User: The target is a winged helix-turn-helix transcriptional regulator from Ilumatobacter sp.: MSTAAVACDLRVPVLSRVGKALADPTRCSILVCLLEGPHYPSDLAAHLGLTKANVSNHLTCLRGCGLVSATAEGRRVRYELADARLAHALADLYGLAAEIDLPSLGEGAA

The starting binder is a nanobody: QVQLVETGGGLVQPGGSLKLSCAASGSISGIVLTGWYRQAPGKQRELVATMLRSGKTYSEDSVKGRFTISRDNAKNTVYLQMNSLKPEDTAVYYCNALQLGETFTRYWGQGTQVTVSS

Co-folded model of the target and the binder:
Amino acid sequence: MSTAAVACDLRVPVLSRVGKALADPTRCSILVCLLEGPHYPSDLAAHLGLTKANVSNHLTCLRGCGLVSATAEGRRVRYELADARLAHALADLYGLAAEIDLPSLGEGAA
Amino acid sequence: QVQLVETGGGLVQPGGSLKLSCAASGSISGIVLTGWYRQAPGKQRELVATMLRSGKTYSEDSVKGRFTISRDNAKNTVYLQMNSLKPEDTAVYYCNALQLGETFTRYWGQGTQVTVSS
């Protein structure tokens, strides 16, 4: 890593790929469900009120982005978060986003 | 509300071992993540090890191979087994839990001191 000033030349595509995955509310909902434990696509579809095909397409995207992992169990596939740190990341990002969304309480409000 | 109580800290010589315990009580439904942080004097609190509800774990590089996070679901207790302790492991160790509801809520224990000195 260069010791020169890091003025906006972080490996942005790495961060951007995760951002693309999180830009979809359905994929966010899937990730939140997976915080509670592994799920099959049919479980996610039932819980979220979506078709199995829709959920499977989003899971494929999340897997391709490295955010979920899949384990084959016969004719079913079980999905889970790929890394425990993702739970921390989601919680911190949500906390930041929720703070930004709070009504202003004057000039000192976040 | 969730209450977290750490035990097991103390003074130990370099190369020694300690096992920290974190007992969770109260409205523990919805806890999706538990783990251990530490804060050395003059430093920021840092993640040590964490465990998803599924059992999948992560440990920081500086403690990999030496520290192991585990749990006993029947006792609602998370453990940190610390082996091959070094002076740089000296810190206050905090248990942390993340609860999922309409929002995320983080809970912290009061901390337990671990001191590694010859």

Where does it sit on the target?

Model: The structures and binding changes here are all computational predictions, not observations. Numbering runs sequentially along each chain, without an antibody scheme.

The site spans two target helices, one bearing Leu35 and Glu36, the other Ala84, Ala87, His88, Ala91 and Tyr94, plus nearby loops and a strand bearing Glu80 and Leu81. The binder's CDR1 and CDR3 reach both helices, while its CDR2 extends over the loops and strand. Its framework residues Tyr37 and Leu47 meet target His88.

User: What does Val32Leu/Leu100Asn do to the binder?

Model: Binder Val32 in CDR1 and Leu100 in CDR3 both rest against target Leu35 and Glu36, and Leu100 also meets the target's own Val32. The variant scores far below the starting design, which remains the parent. It cannot be placed reliably on the target, so contacts cannot show which mutation is responsible.

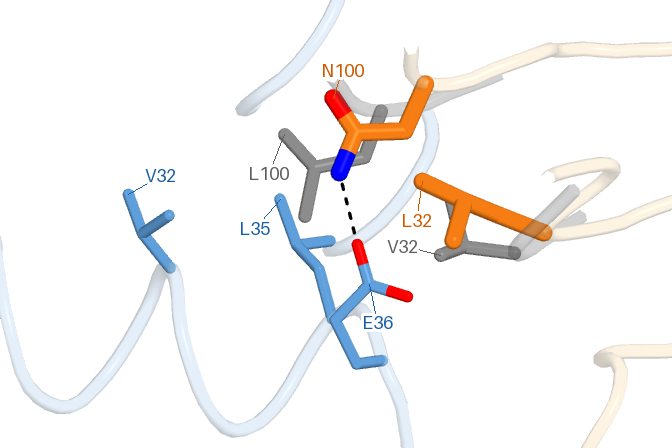
Val32Leu/Leu100Asn near target Val32, Leu35 and Glu36, with old side chains gray, new ones orange and target residues blue. In every panel, a dashed line is a polar contact in that particular model; some don't hold up in repeat predictions, and the text doesn't count them.

User: What about Phe104Tyr?

Model: Phe104 in CDR3 lies among target Leu35, Leu90, Ala91 and Tyr94. Predicted affinity decreases sharply, and no dependable binding arrangement emerges. Tyrosine adds only a hydroxyl, so this hydrophobic patch probably lacks the room or a hydrogen-bond partner for it.

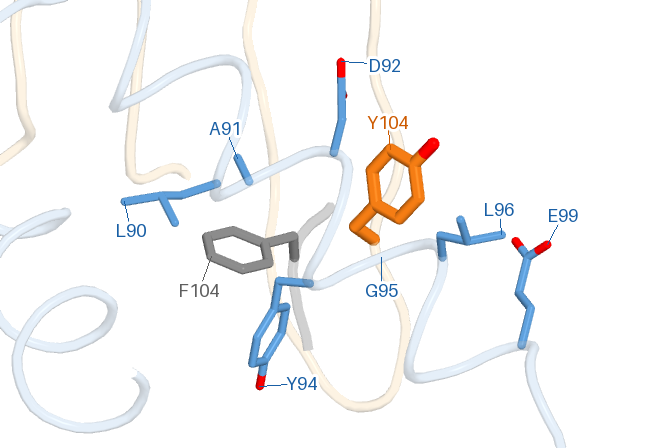
Phe104Tyr with target Leu90, Ala91 and Tyr94.

User: How does Arg53Lys/Leu100Asn fare?

Model: Arg53 in CDR2 touches target Glu36, and binder Leu100 touches target Val32, Leu35 and Glu36. The pair scores above the parent and replaces it. Lys53 forms a salt bridge with target Glu36, and Asn100 trades the leucine's packing for a hydrogen bond to that glutamate. Binder Ser54 loses contact with target Pro38.

Polar partners plausibly suit the acidic side chain, though neither mutation is isolated. Since Asn100 is tolerated here, Val32Leu becomes the likelier cause of the first step's loss.

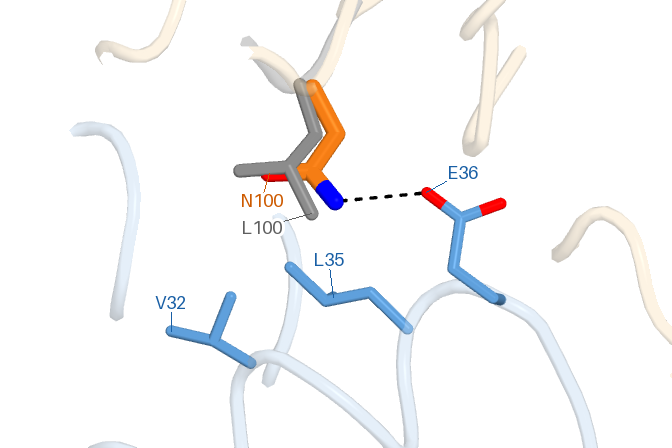
Leu100Asn with target Val32, Leu35 and Glu36.

User: And Val32Phe/Thr103Leu?

Model: Binder Val32 sits against target Leu35 and Glu36, and Thr103 in CDR3 against target Tyr94. This is a large predicted loss, with the binder's placement uncertain. Phenylalanine may be too bulky at position 32, but its effect cannot be separated from that of Thr103Leu.

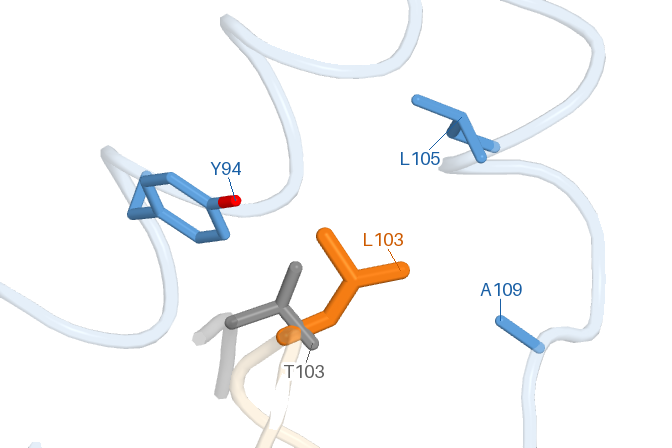
Thr103Leu with target Tyr94, Leu105 and Ala109.

User: What happens with Leu33Asn/Lys53Leu?

Model: Leu33 in CDR1 contacts target Ala87 and His88, while Lys53 pairs with target Glu36. The variant is predicted to bind much more weakly, and its modelled complex is unreliable. Leucine cannot keep the salt bridge, which may contribute, as may putting a polar amide beside the target's alanine.

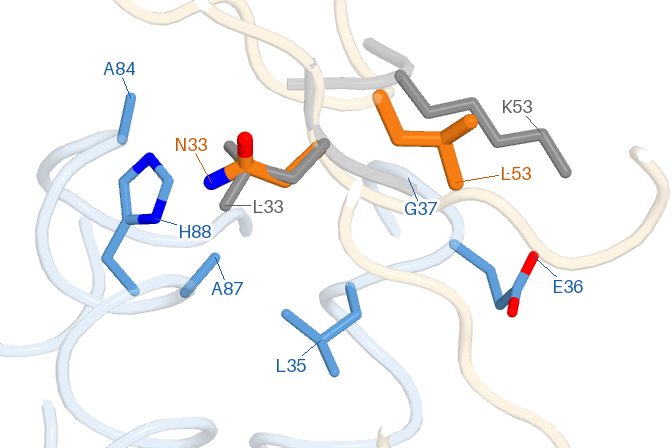
Leu33Asn/Lys53Leu laid onto the parent's pose, with target Glu36, Ala87 and His88.

User: What does Thr50Val/Phe104Ile give?

Model: Thr50 in CDR2 touches target Ala84 and hydrogen-bonds to target His88, and Phe104 occupies the patch between target Leu35 and Tyr94. The result scores far below the parent, without a trustworthy structure. Valine lacks the hydroxyl and isoleucine the broad ring, and either absence could matter.

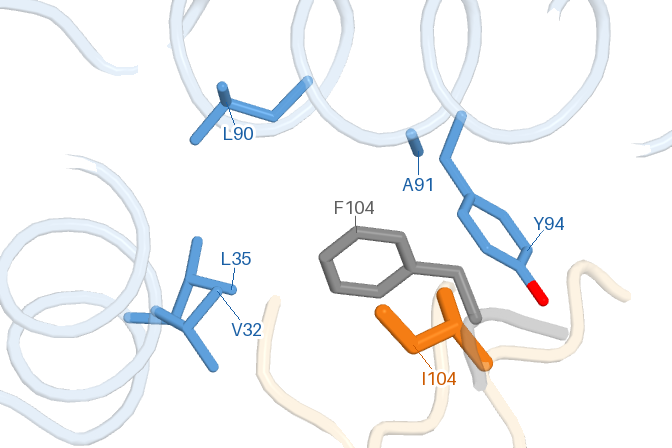
Phe104Ile overlaid on the parent's pose, with target Leu35, Leu90, Ala91 and Tyr94.

User: And Val32Ser/Phe104Ile?

Model: Binder Val32 and Phe104 both lean on target Leu35. Predicted affinity decreases steeply, and the interface is left undefined. Both replacements offer less nonpolar surface, so poorer coverage of that leucine is a possible cause.

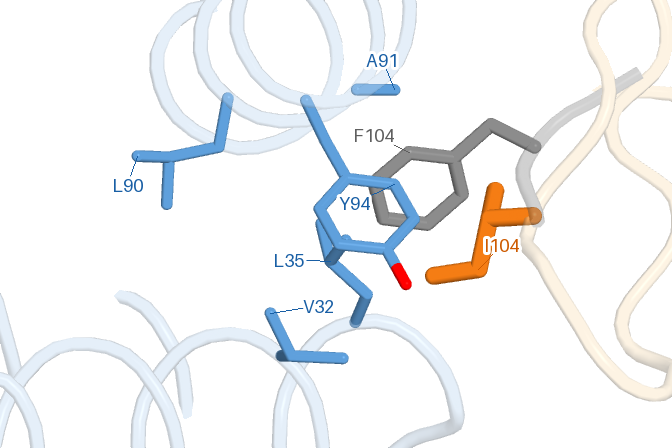
Phe104Ile with target Leu35, Ala91 and Tyr94.

User: How about Leu33Phe/Leu52Phe?

Model: Leu33 meets target Ala87 and His88, and Leu52 in CDR2 meets target Leu81 and Ala84. The step brings a large predicted loss. Phe33 keeps the same partners, but Phe52 exchanges target Leu81 for Ala87. Other contacts shift too: some appear, while binder Lys56, Thr103 and Phe104 lose target Ala82, Tyr94 and Ala91, respectively. The larger rings seem to push the binder into a less favorable fit.

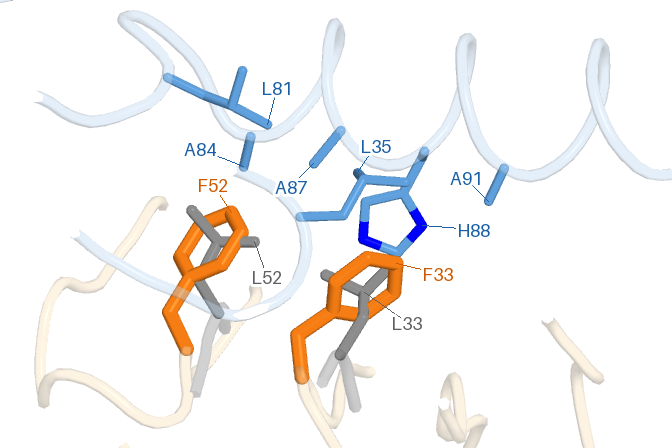
Leu33Phe/Leu52Phe with target Leu81, Ala84, Ala87 and His88.

User: What does Leu98Phe do?

Model: Leu98 in CDR3 rests on target Ala91. The mutant is predicted to bind far more weakly and finds no convincing placement. Alanine lets a partner come close to the helix backbone, probably leaving too little space for a rigid ring.

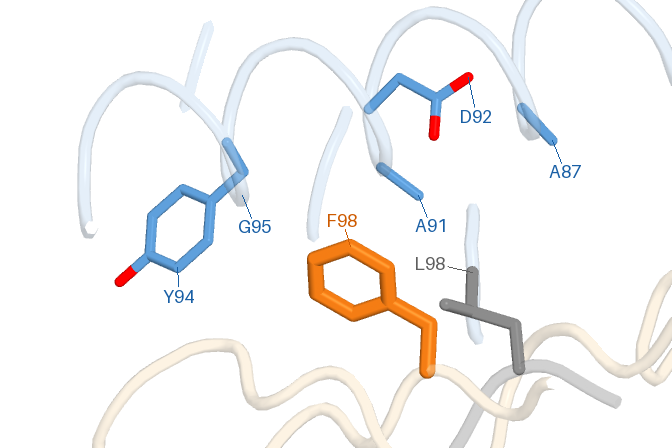
Leu98Phe with target Ala87, Ala91 and Asp92.

User: What about Lys53Tyr/Arg106Asn?

Model: Lys53 forms a salt bridge with target Glu36. Arg106 in CDR3 forms another with target Asp92 and hydrogen-bonds to target His88, including its backbone. The variant scores far below the parent. Both positive charges are gone, but without a reliable structure, the loss cannot be assigned to either mutation.

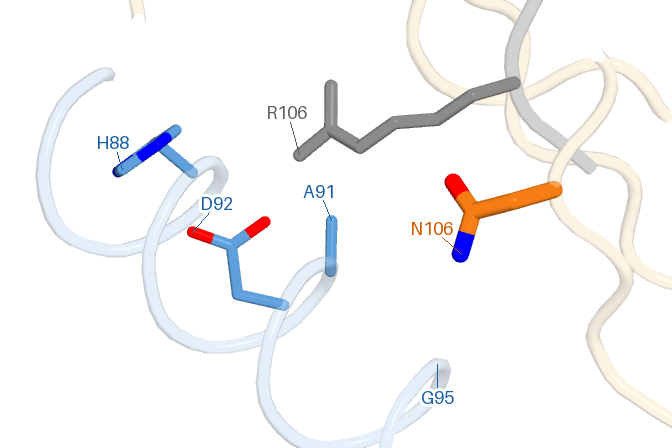
Arg106Asn with target His88, Ala91 and Asp92.

User: And Arg106Asp?

Model: This replaces the same arginine, the partner of target His88 and Asp92. Predicted affinity increases, and the variant becomes the parent. Asp106 hydrogen-bonds to target His88 but puts a negative charge near target Asp92. Binder Leu33, Leu47 and Ser54 gain contacts with target Ala84, Arg85 and Pro38, respectively, while framework packing against target His88 disappears and binder Val32 leaves target Glu36.

These contacts do not readily explain the gain. The arginine's salt bridge appears dispensable, which casts more suspicion on Lys53Tyr in the previous step.

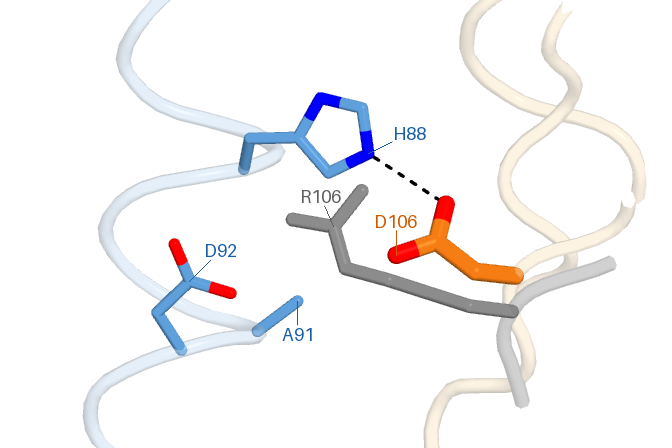
Arg106Asp with target His88, Ala91 and Asp92.

User: What comes of Leu52Gly/Asn100Leu?

Model: Leu52 lies against target Leu81 and Ala84, and Asn100 hydrogen-bonds to target Glu36. There is a large predicted loss, with no clear binding geometry. Glycine removes a packing side chain and may loosen CDR2, while restoring leucine at 100 gives up the hydrogen bond. Both could contribute.

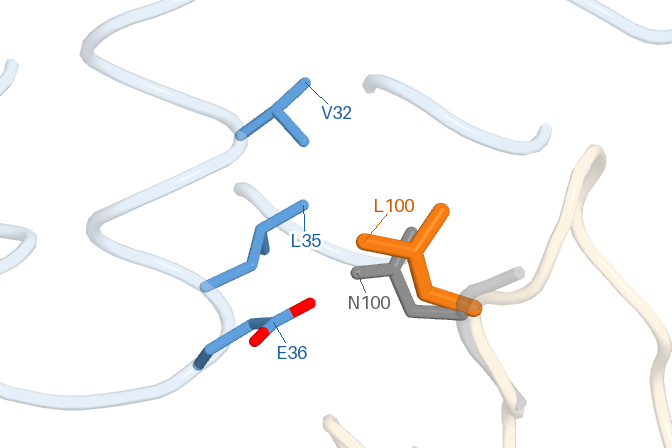
Asn100Leu with target Val32, Leu35 and Glu36.

User: How does Leu33Ala/Ser54Trp compare?

Model: Leu33 now touches target Ala84, Ala87 and His88, and Ser54 in CDR2 touches target Pro38. The pair is predicted to bind more tightly and is carried forward. Trp54 spreads across target Leu34, Glu36, Gly37, Pro38, Glu80 and Leu81, and hydrogen-bonds to Glu80. Ala33 only grazes target Ala87 and His88, and binder Tyr37 loses its hydrogen bond to that histidine.

The indole's broad face and NH donor plausibly suit this partly polar surface, although the smaller residue at 33 may also help.

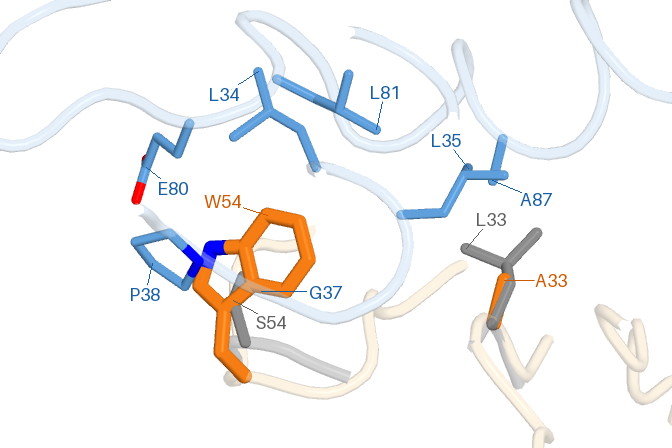
Leu33Ala/Ser54Trp with target Leu34, Pro38, Glu80, Leu81 and Ala87.

User: What about Lys56Phe?

Model: Lys56 in CDR2 runs along target Glu80, Ala82 and Asp83, forming a salt bridge with Glu80. Predicted affinity decreases greatly. Phe56 touches target Ala82, Asp83 and Ala84 but not Glu80, and binder Leu52 loses target Leu81. This acidic stretch probably favors a flexible, positive side chain over a neutral ring.

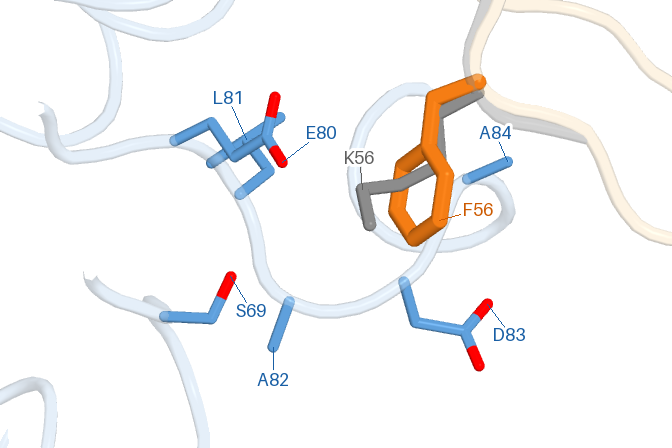
Lys56Phe with target Glu80, Ala82, Asp83 and Ala84.

User: And Val32Asn/Trp54Glu?

Model: Binder Val32 touches target Leu35, and Trp54 covers the surface around target Pro38 and Glu80. This scores far below the parent. Asn32 still reaches target Leu35, but Glu54 packs only against target Gly37 and Pro38 and brings its charge near target Glu80. Binder Tyr37 and Thr50 regain hydrogen bonds to target His88, while binder Tyr58 loses one to target Arg85. Lost packing and charge repulsion are likely causes, though Asn32 may share the blame.

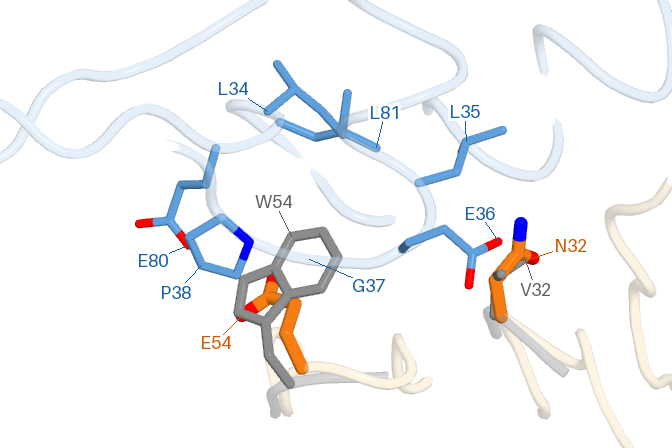
Val32Asn/Trp54Glu with target Leu35, Gly37, Pro38 and Glu80.

User: What does Tyr58Arg/Phe104Tyr do?

Model: Tyr58 in CDR2 lies against target Arg85 and hydrogen-bonds to it, while Phe104 contacts target Leu35, Ala91 and Tyr94. The variant is predicted to bind much more weakly, and its orientation is uncertain. Phe104Tyr alone gives a large loss in the starting design and could suffice here. Arg58 might also repel target Arg85.

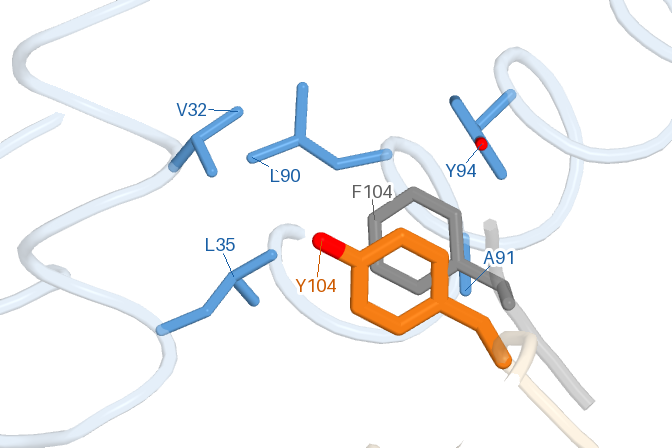
Phe104Tyr with target Leu35, Leu90, Ala91 and Tyr94.

User: How does Lys56Tyr/Leu98Glu fare?

Model: Lys56 pairs with target Glu80, and Leu98 sits on target Ala87, His88 and Ala91. The predicted loss is large, with no credible complex to inspect. Tyrosine cannot form the salt bridge, and glutamate would bring charge to a mostly nonpolar helix face, so either may be responsible.

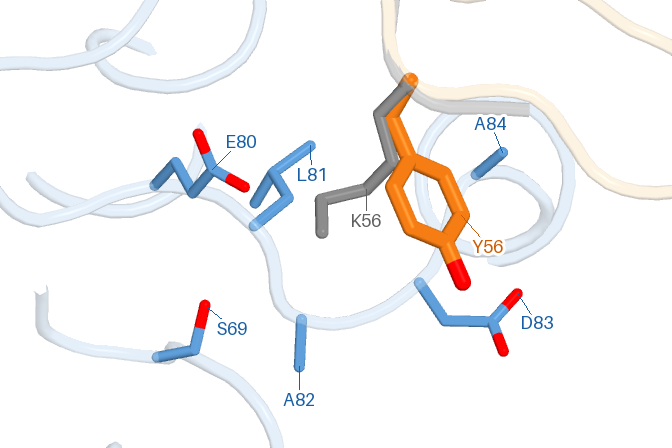
Lys56Tyr superimposed on the parent's pose, with target Glu80, Ala82 and Asp83.

User: Which design is best overall?

Model: The one carrying Leu33Ala/Arg53Lys/Ser54Trp/Leu100Asn/Arg106Asp. It is predicted to bind far more tightly than the start, and its interface is modelled with confidence.

Its sequence is: QVQLVETGGGLVQPGGSLKLSCAASGSISGIVATGWYRQAPGKQRELVATMLKWGKTYSEDSVKGRFTISRDNAKNTVYLQMNSLKPEDTAVYYCNALQNGETFTDYWGQGTQVTVSS

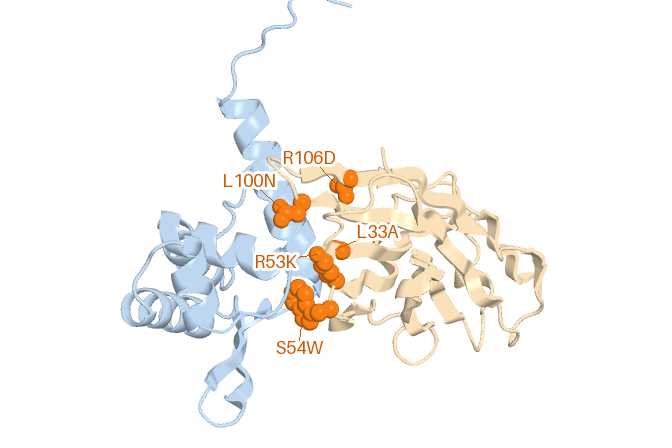
The final complex, with the target pale blue, the binder pale orange and side chains that differ from the start as orange spheres.

User: What does this target want from a binder?

Model: The predictions favor closely fitted hydrophobic side chains on the helices: binder Phe104 against target Leu35, Ala91 and Tyr94, Leu98 over target Ala87 and Ala91, binder Val32 on target Leu35, and Leu52 on target Ala84 and neighboring Leu81.

Around that core, they favor partners for the target's glutamates: Lys53 and Asn100 for target Glu36, and Lys56 for target Glu80. A large aromatic at 54, tryptophan together with a small Ala33, extends the interface over target Pro38. Tyr58 hydrogen-bonds to target Arg85, and Asp106 to target His88, though why aspartate scores above arginine remains unclear.

The clearest things to avoid, each shown by a single mutation, are an added hydroxyl at binder position 104 and phenylalanine at 98 or 56. Paired mutations also argue, less directly, against replacing binder Val32, resizing Leu52, removing the positive charge at 53, or placing an acid at 54 or 98.